The target is the DUF4351 domain-containing protein from Fimbriiglobus ruber.

Target sequence: MEMTESQVVNEWISRGEARGRLVGRRQSLLRLLTKRFSGAVPDEVVRFINEQESPEVLDHWFDAAVEVYTFPQFLAVLKM

Starting antibody Fv, with heavy (H:) and light (L:) chains each numbered sequentially: VH: EVQLQESGPSLVKPSQTLSLTCSVTGDSVTSDIWSWIRKFPGNKLEYMGYIDQRGNTYYHPSLKSRISITRDTSKNQYYLQLNSVTTEDTATYYCASLDASVWGAGTTVTVSS VL: DIVLTQSPATLSVTPGDSVSLSCRASQSVFISLHWYQQKSHESPRLLIKYISTRESGIPSRFSGSGSGTDFTLSINSVETEDFGMYFCQQTDADPYTFGGGTKLEIK

Backbone model:
Amino acid sequence: MEMTESQVVNEWISRGEARGRLVGRRQSLLRLLTKRFSGAVPDEVVRFINEQESPEVLDHWFDAAVEVYTFPQFLAVLKM
Amino acid sequence: EVQLQESGPSLVKPSQTLSLTCSVTGDSVTSDIWSWIRKFPGNKLEYMGYIDQRGNTYYHPSLKSRISITRDTSKNQYYLQLNSVTTEDTATYYCASLDASVWGAGTTVTVSS
Amino acid sequence: DIVLTQSPATLSVTPGDSVSLSCRASQSVFISLHWYQQKSHESPRLLIKYISTRESGIPSRFSGSGSGTDFTLSINSVETEDFGMYFCQQTDADPYTFGGGTKLEIK
């Protein structure tokens, strides 16, 4: 059974919307870290953020990035 | 450009209090987290503690009973106070930003009778 | 406390050699492992932060690698200005600790 053209297009739109929401969360988190903690975000942290596929975890990390006082405190959250 | 400069006595007698000042220029003492680090004879480094943007402090557990880090926002300075010193506190003392991107020149303190 | 063990204690090389300095942690320090250089009569200088991120102004011949407990600072083609002490530091657990250092000296 072949998918219709409409089914294929709808699947691509849904994948694009989910990916867009992840990309947006990652970009917002990286921007927040840069503004709060001065200077470049370490490459390892950039990697962890870009490899995270859970929007819920990214939201949690964002909330932590707002609330902590020091970058090491943020890393403690990132660690688990 | 941020610069840090330590000042204080070069000689302190045992049982006295060591008091050092770090003068901060190019940034506000309240806009970053500032630390004290010391280097013993024999090239051993020890992280002593820091004071954050809100004035909260962290201290090395072995020093917790006798260390104090404070600041004066009007002078743009932060301070180290180490009580009841012994000859084992002889070291070069550095102020530095928490991320260690900026260091003072260091000041050598000898504890001797 | 987390103990950082640096090896070798002294490394004697000729300018142009490539070298690796080891730092081993007594337990995982996650990514919070940093490298410093200290030349005679100077303050420490941050070279590499968080395993592999070079600090601004640090030459590309310096690189860091490793994970968890085993870390390496690599210097590709040592220059005469590179001789001095090298320290690793962890900031994962309280208290923050430094390694004992590796002295890089001219052969």

All structures and outcomes here are computed predictions, and no affinity was measured.

## Design 1: H:I33P and H:Q53E

The model predicted that H:I33P with H:Q53E would leave binding about the same. In CDR-H1, H:Ile33 had rested against the target's Thr70, and proline lost that steady contact. In CDR-H2, glutamate only grazed the target's Tyr69, as glutamine had. The Thr70 contact from position 33 therefore seemed dispensable, at least in this pairing. The starting design remained the current lead.

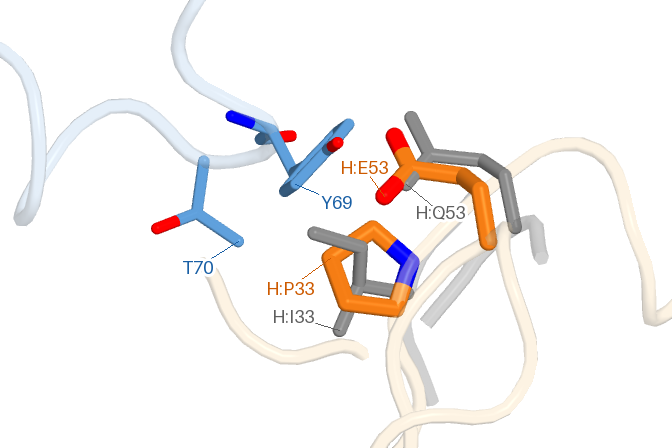
H:I33P and H:Q53E near the target's Tyr69 and Thr70, with old side chains in gray, new ones in orange and target residues in blue. In every panel, a dashed line is a polar contact in that particular model; the discussion ignores those that don't recur across predictions.

## Design 2: L:I31S and L:T53V

With L:I31S and L:T53V, predicted recognition of the target deteriorated sharply. L:Ile31 in CDR-L1 had lain against the target's Glu44, while L:Thr53 in CDR-L2 had touched Pro42 and hydrogen-bonded to the backbone of Asp43. The variant could not be placed reliably on the target. Serine offers less nonpolar surface and valine lacks threonine's hydroxyl, so either could have been responsible.

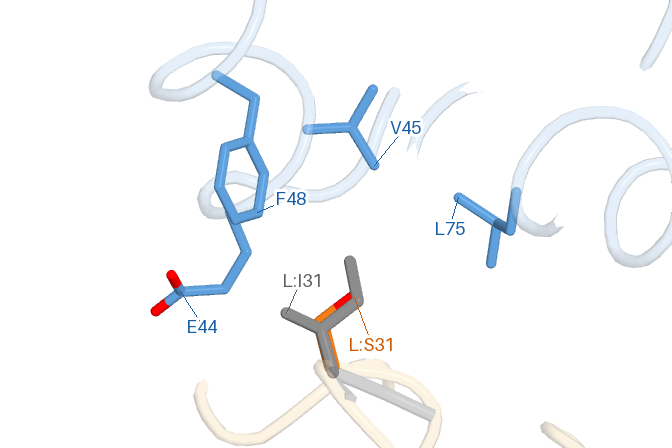
L:I31S, laid onto the earlier design's pose, with the target's Glu44, Val45, Phe48 and Leu75.

## Design 3: L:I31L and L:S32R

Against the current lead, the variant with L:I31L and L:S32R ranked far lower for predicted binding. L:Ile31 had contacted the target's Glu44, and its neighbor L:Ser32 had just brushed Leu75. No dependable binding geometry emerged. A long, charged arginine may fit poorly beside that leucine, although the change in branching at position 31 could also have mattered.

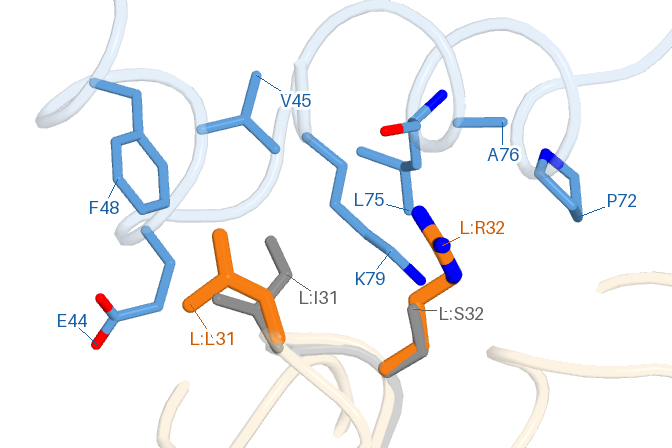
L:I31L and L:S32R, laid onto the earlier design's pose, with target residues including Glu44, Phe48 and Leu75.

## Design 4: L:I51S

The L:I51S variant showed much poorer predicted binding. L:Ile51 in CDR-L2 had made only glancing contact with the target's Glu44, yet with serine the model no longer settled on a pose. So small a contact hardly explains the loss. The isoleucine may have helped hold its loop in shape.

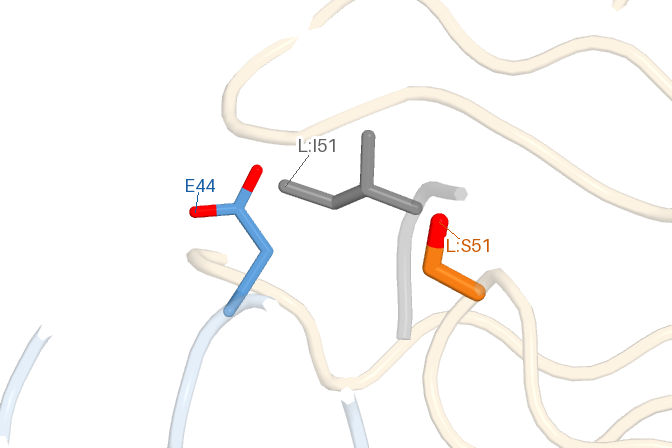
L:I51S beside the target's Glu44.

## Design 5: L:T53G and L:T91A

After L:T53G and L:T91A, the computed affinity was far lower, and the antibody's placement became uncertain. Glycine removed the side chain at position 53, where threonine had met the target's Pro42 and bonded to the Asp43 backbone. L:Thr91 in CDR-L3 had only skimmed Pro72. The contacts made position 53 the likelier cause, but neither substitution was tested alone.

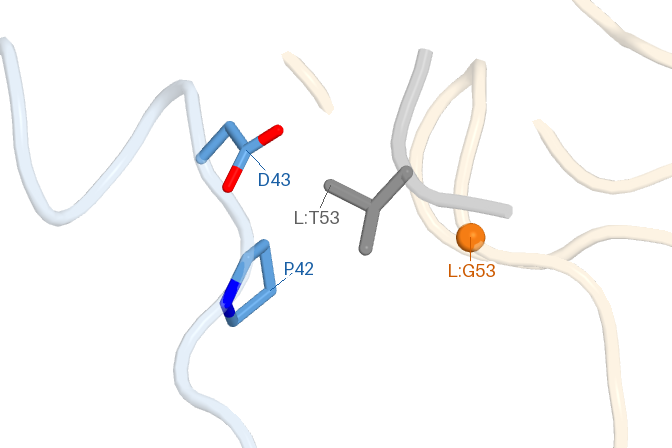
L:T53G beside the target's Pro42 and Asp43.

## Design 6: L:I31R

The model indicated that L:I31R greatly weakened the interface. Arginine might look like a natural partner for the target's Glu44, which L:Ile31 had touched, but it yielded no trustworthy pose. The same target helix carries Val45 and Phe48, so the site may prefer a nonpolar side chain to a bulky charged one.

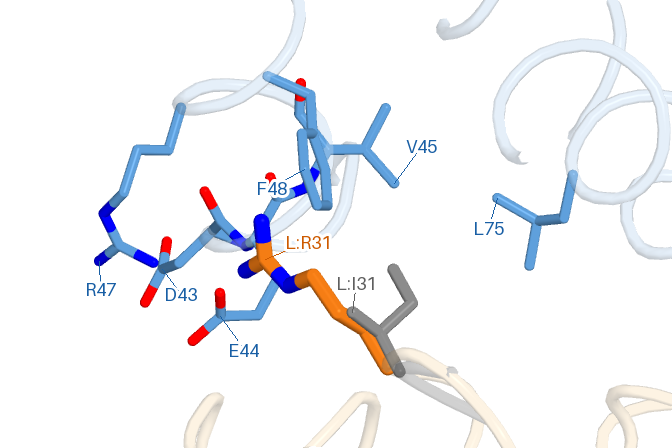
L:I31R, laid onto the earlier design's pose, with target residues including Glu44, Val45, Arg47 and Phe48.

## Design 7: H:L98T

With H:L98T, predicted recognition continued essentially unaltered. H:Leu98 in CDR-H3 had leaned on the target's Thr70, whereas the shorter threonine made no lasting contact. Elsewhere, L:Ile51 settled more closely against Glu44. Either that compensated or the leucine had contributed little. The current lead was retained.

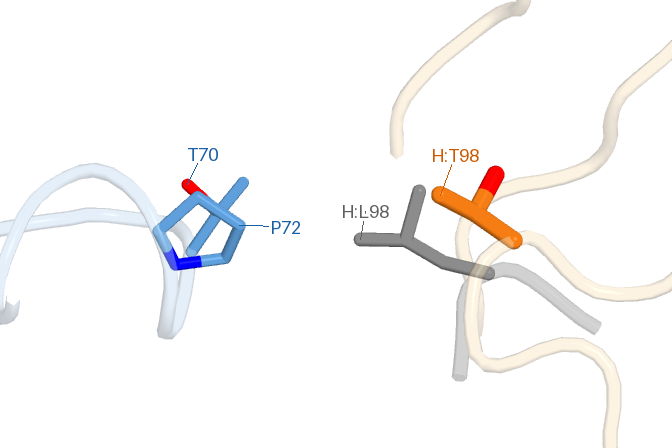
H:L98T near the target's Thr70 and Pro72.

## Design 8: L:Y50W

The L:Y50W variant ranked far below the current lead for predicted binding. L:Tyr50 in CDR-L2 had nestled against the target's Pro42, Phe71 and Leu75, a nonpolar cluster well suited to an aromatic ring. With tryptophan, the model found no convincing arrangement. Its larger double ring probably did not fit the space that tyrosine had filled.

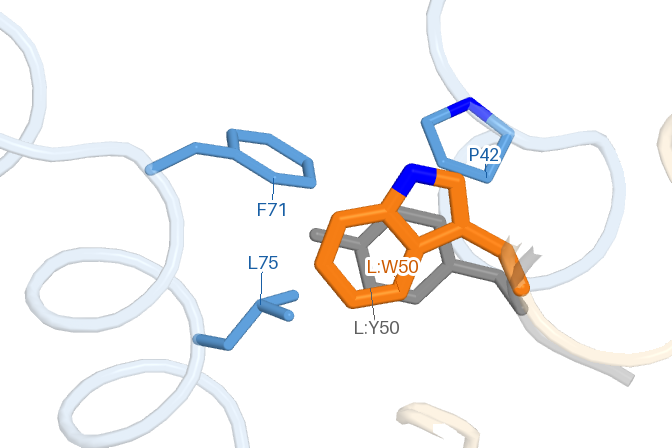
L:Y50W with the target's Pro42, Phe71 and Leu75.

## Design 9: L:S52G

The L:S52G variant showed poorer predicted binding. L:Ser52 had sat at the edge of contact with the target's Asp43 and Glu44, and with glycine the pose was in doubt. A small hydroxyl suits such acidic neighbors, and glycine may also have loosened CDR-L2, though these faint contacts did not establish a cause.

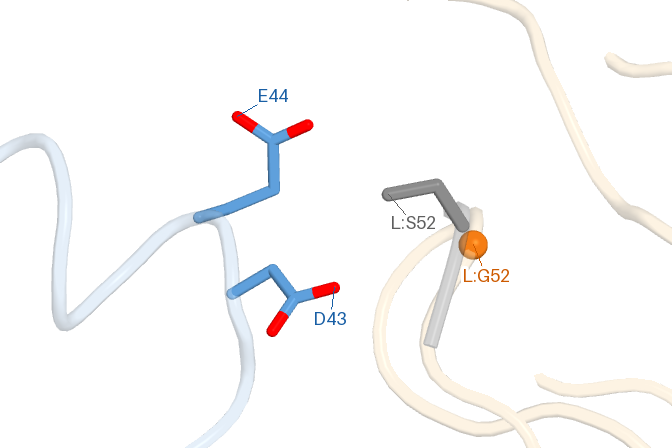
L:S52G beside the target's Asp43 and Glu44.

## Design 10: L:F30Y and L:S52N

After L:F30Y and L:S52N, the expected affinity was much lower, with no reliable pose. L:Phe30 in CDR-L1 had pressed against the target's Phe48 and Lys79, while L:Ser52 had lightly touched Asp43 and Glu44. Tyrosine may have pushed a hydroxyl into a largely nonpolar contact, or asparagine may have crowded the acidic pair. The two effects could not be separated.

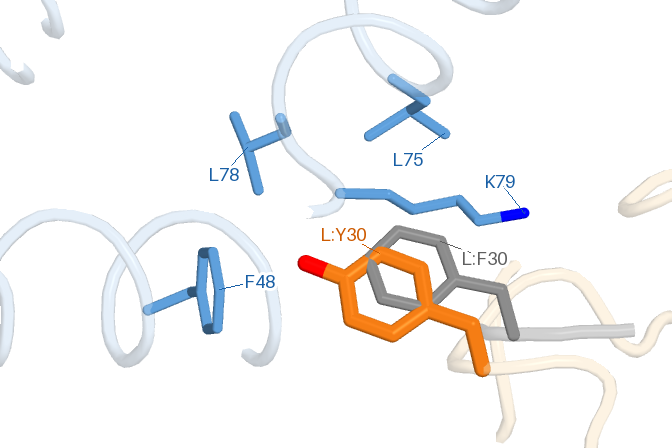
L:F30Y with the target's Phe48, Leu75, Leu78 and Lys79.

## Design 11: L:D92Q

According to the model, L:D92Q severely weakened the interface. L:Asp92 in CDR-L3 had formed a salt bridge with the target's Lys79. Glutamine is longer and neutral, and the variant could not be docked with any certainty. The charge pair probably helped anchor the light chain.

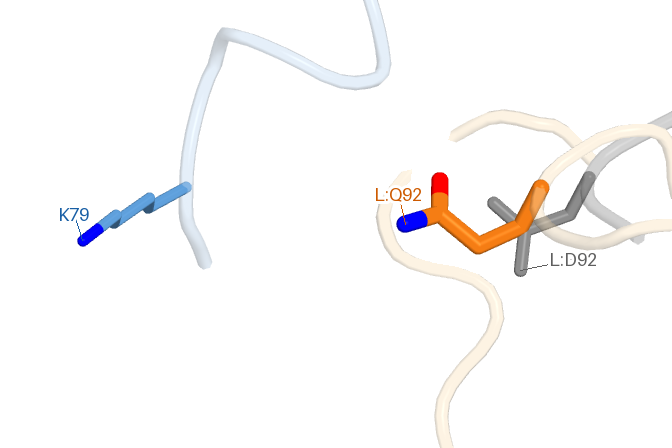
L:D92Q beside the target's Lys79.

## Design 12: H:L98F

With H:L98F, predicted recognition improved. Leucine had touched only the target's Thr70, while phenylalanine kept that contact and reached Pro72 as well. Aromatic rings often sit well against proline. Since threonine here had cost little, the gain plausibly came from covering surface that neither smaller residue reached. This design became the current lead.

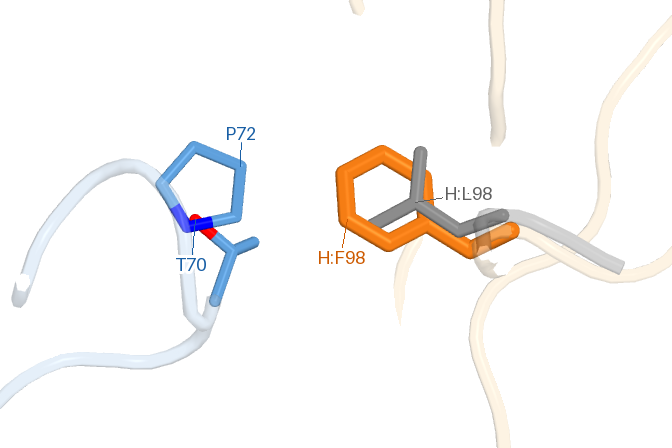
H:L98F with the target's Thr70 and Pro72.

## Design 13: L:S52W and L:T53S

Compared with the current lead, the variant adding L:S52W and L:T53S ranked far lower for predicted binding. Its position on the target was unresolved. Tryptophan introduced great bulk where L:Ser52 had grazed the target's Asp43 and Glu44. Serine at position 53 kept a hydroxyl that might bond to the Asp43 backbone, but lacked a methyl group to offer Pro42. Either change could have disturbed the fit.

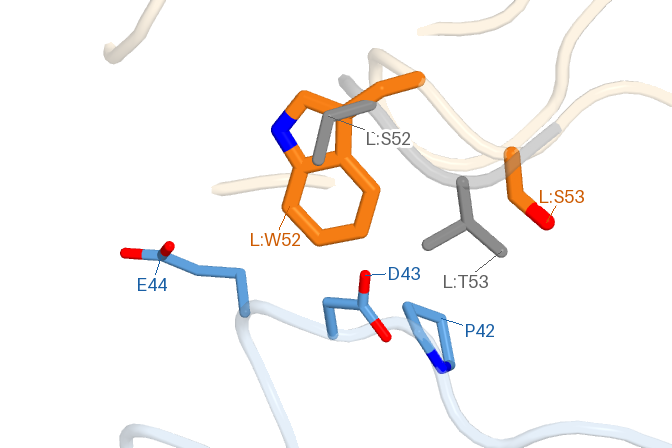
L:S52W and L:T53S with the target's Pro42, Asp43 and Glu44.

## Design 14: H:D52I

The H:D52I variant showed better predicted binding. H:Asp52 in CDR-H2 had made no consistent contact, whereas isoleucine lay against the target's Tyr69. A nonpolar side chain is probably a better neighbor for that ring than a carboxylate, which is costly to shield from water. The substitution joined H:L98F in the current lead.

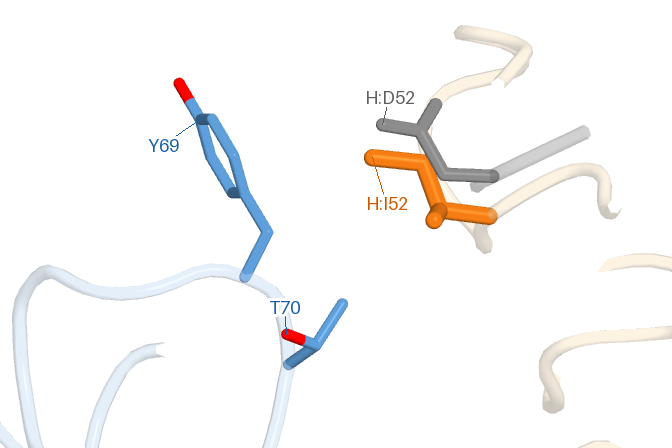
H:D52I with the target's Tyr69 and Thr70.

## Design 15: L:I31M and L:D94E

After L:I31M and L:D94E, the computed affinity was higher. Where isoleucine had touched only the target's Glu44, methionine also reached Val45 and Phe48, and L:Ser52 gained a hydrogen bond to Glu44. Position 94 in CDR-L3 had no stable target contact before or after.

Methionine is flexible and unbranched, and unlike arginine it is uncharged, which may have let it follow the helix surface. The contacts pointed to it as the source of the gain, but it was never tested alone. Both substitutions were carried into the current lead.

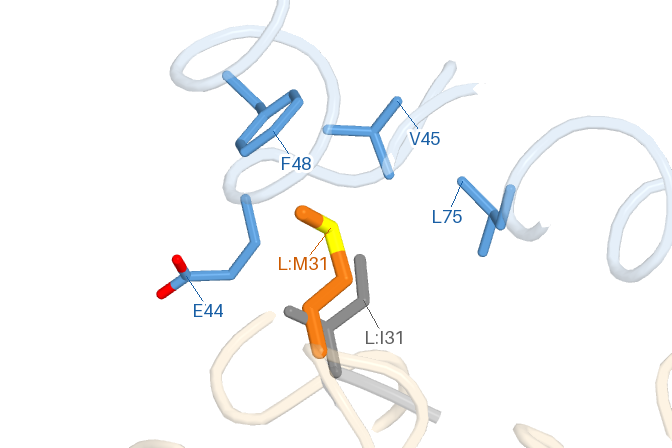
L:I31M with the target's Glu44, Val45, Phe48 and Leu75.

## Design 16: H:Q53L

The model predicted that H:Q53L would weaken the interface. H:Gln53 had brushed the target's Tyr69, and leucine lost even that contact. Glutamate had been tolerated alongside H:I33P on the starting design, so this position may prefer a polar residue, though the contacts explained little. The current lead was kept.

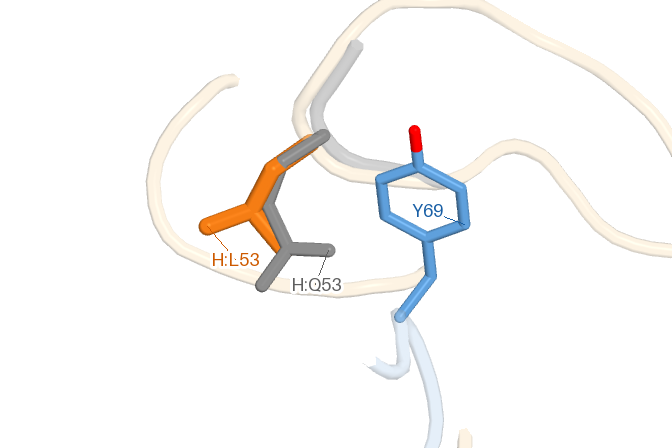
H:Q53L near the target's Tyr69.

## The final design

The best design overall was Design 15, carrying H:D52I, H:L98F, L:I31M and L:D94E. It ranked far above the start for predicted binding, and its interface was modelled with confidence.

Final sequence: VH: EVQLQESGPSLVKPSQTLSLTCSVTGDSVTSDIWSWIRKFPGNKLEYMGYIIQRGNTYYHPSLKSRISITRDTSKNQYYLQLNSVTTEDTATYYCASFDASVWGAGTTVTVSS VL: DIVLTQSPATLSVTPGDSVSLSCRASQSVFMSLHWYQQKSHESPRLLIKYISTRESGIPSRFSGSGSGTDFTLSINSVETEDFGMYFCQQTDAEPYTFGGGTKLEIK

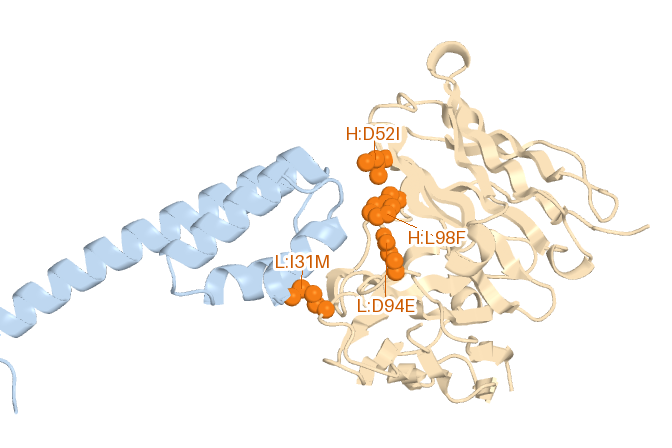
The whole final complex, with the target in pale blue, the binder in pale orange and side chains that differ from the start as orange spheres.

## What this target wants

The predictions favored a closely fitted light chain. L:Tyr50 covered the target's Pro42, Phe71 and Leu75, L:Phe30 met Phe48, Leu78 and Lys79, and the acidic L:Asp92 paired with Lys79. At L:31, the favored design had a flexible nonpolar side chain spanning Glu44, Val45 and Phe48. CDR-L2 did best with the hydrophobic L:Ile51 against Glu44, and with the small hydroxyl-bearing L:Ser52 and L:Thr53 hydrogen-bonding to Glu44 and the Asp43 backbone, respectively.

On the heavy chain, the predictions favored more nonpolar contact around the target's Tyr69, Thr70 and Pro72, from an aliphatic residue at H:52 and an aromatic one at H:98. H:Arg54 also lay against Tyr69 and hydrogen-bonded to it, though it was never varied, while H:Ile33's contact with Thr70 appeared less important.

Single substitutions argued against arginine at L:31, tryptophan at L:50, serine at L:51, glycine at L:52, neutral glutamine at L:92 and leucine at H:53. Changes at L:30, L:32, L:53 and L:91 fared badly too, but were tried only in pairs. Overall, the predictions favored preserving the light chain's aromatic fit, hydrogen bonds and salt bridge while extending nonpolar side chains onto nearby target surface.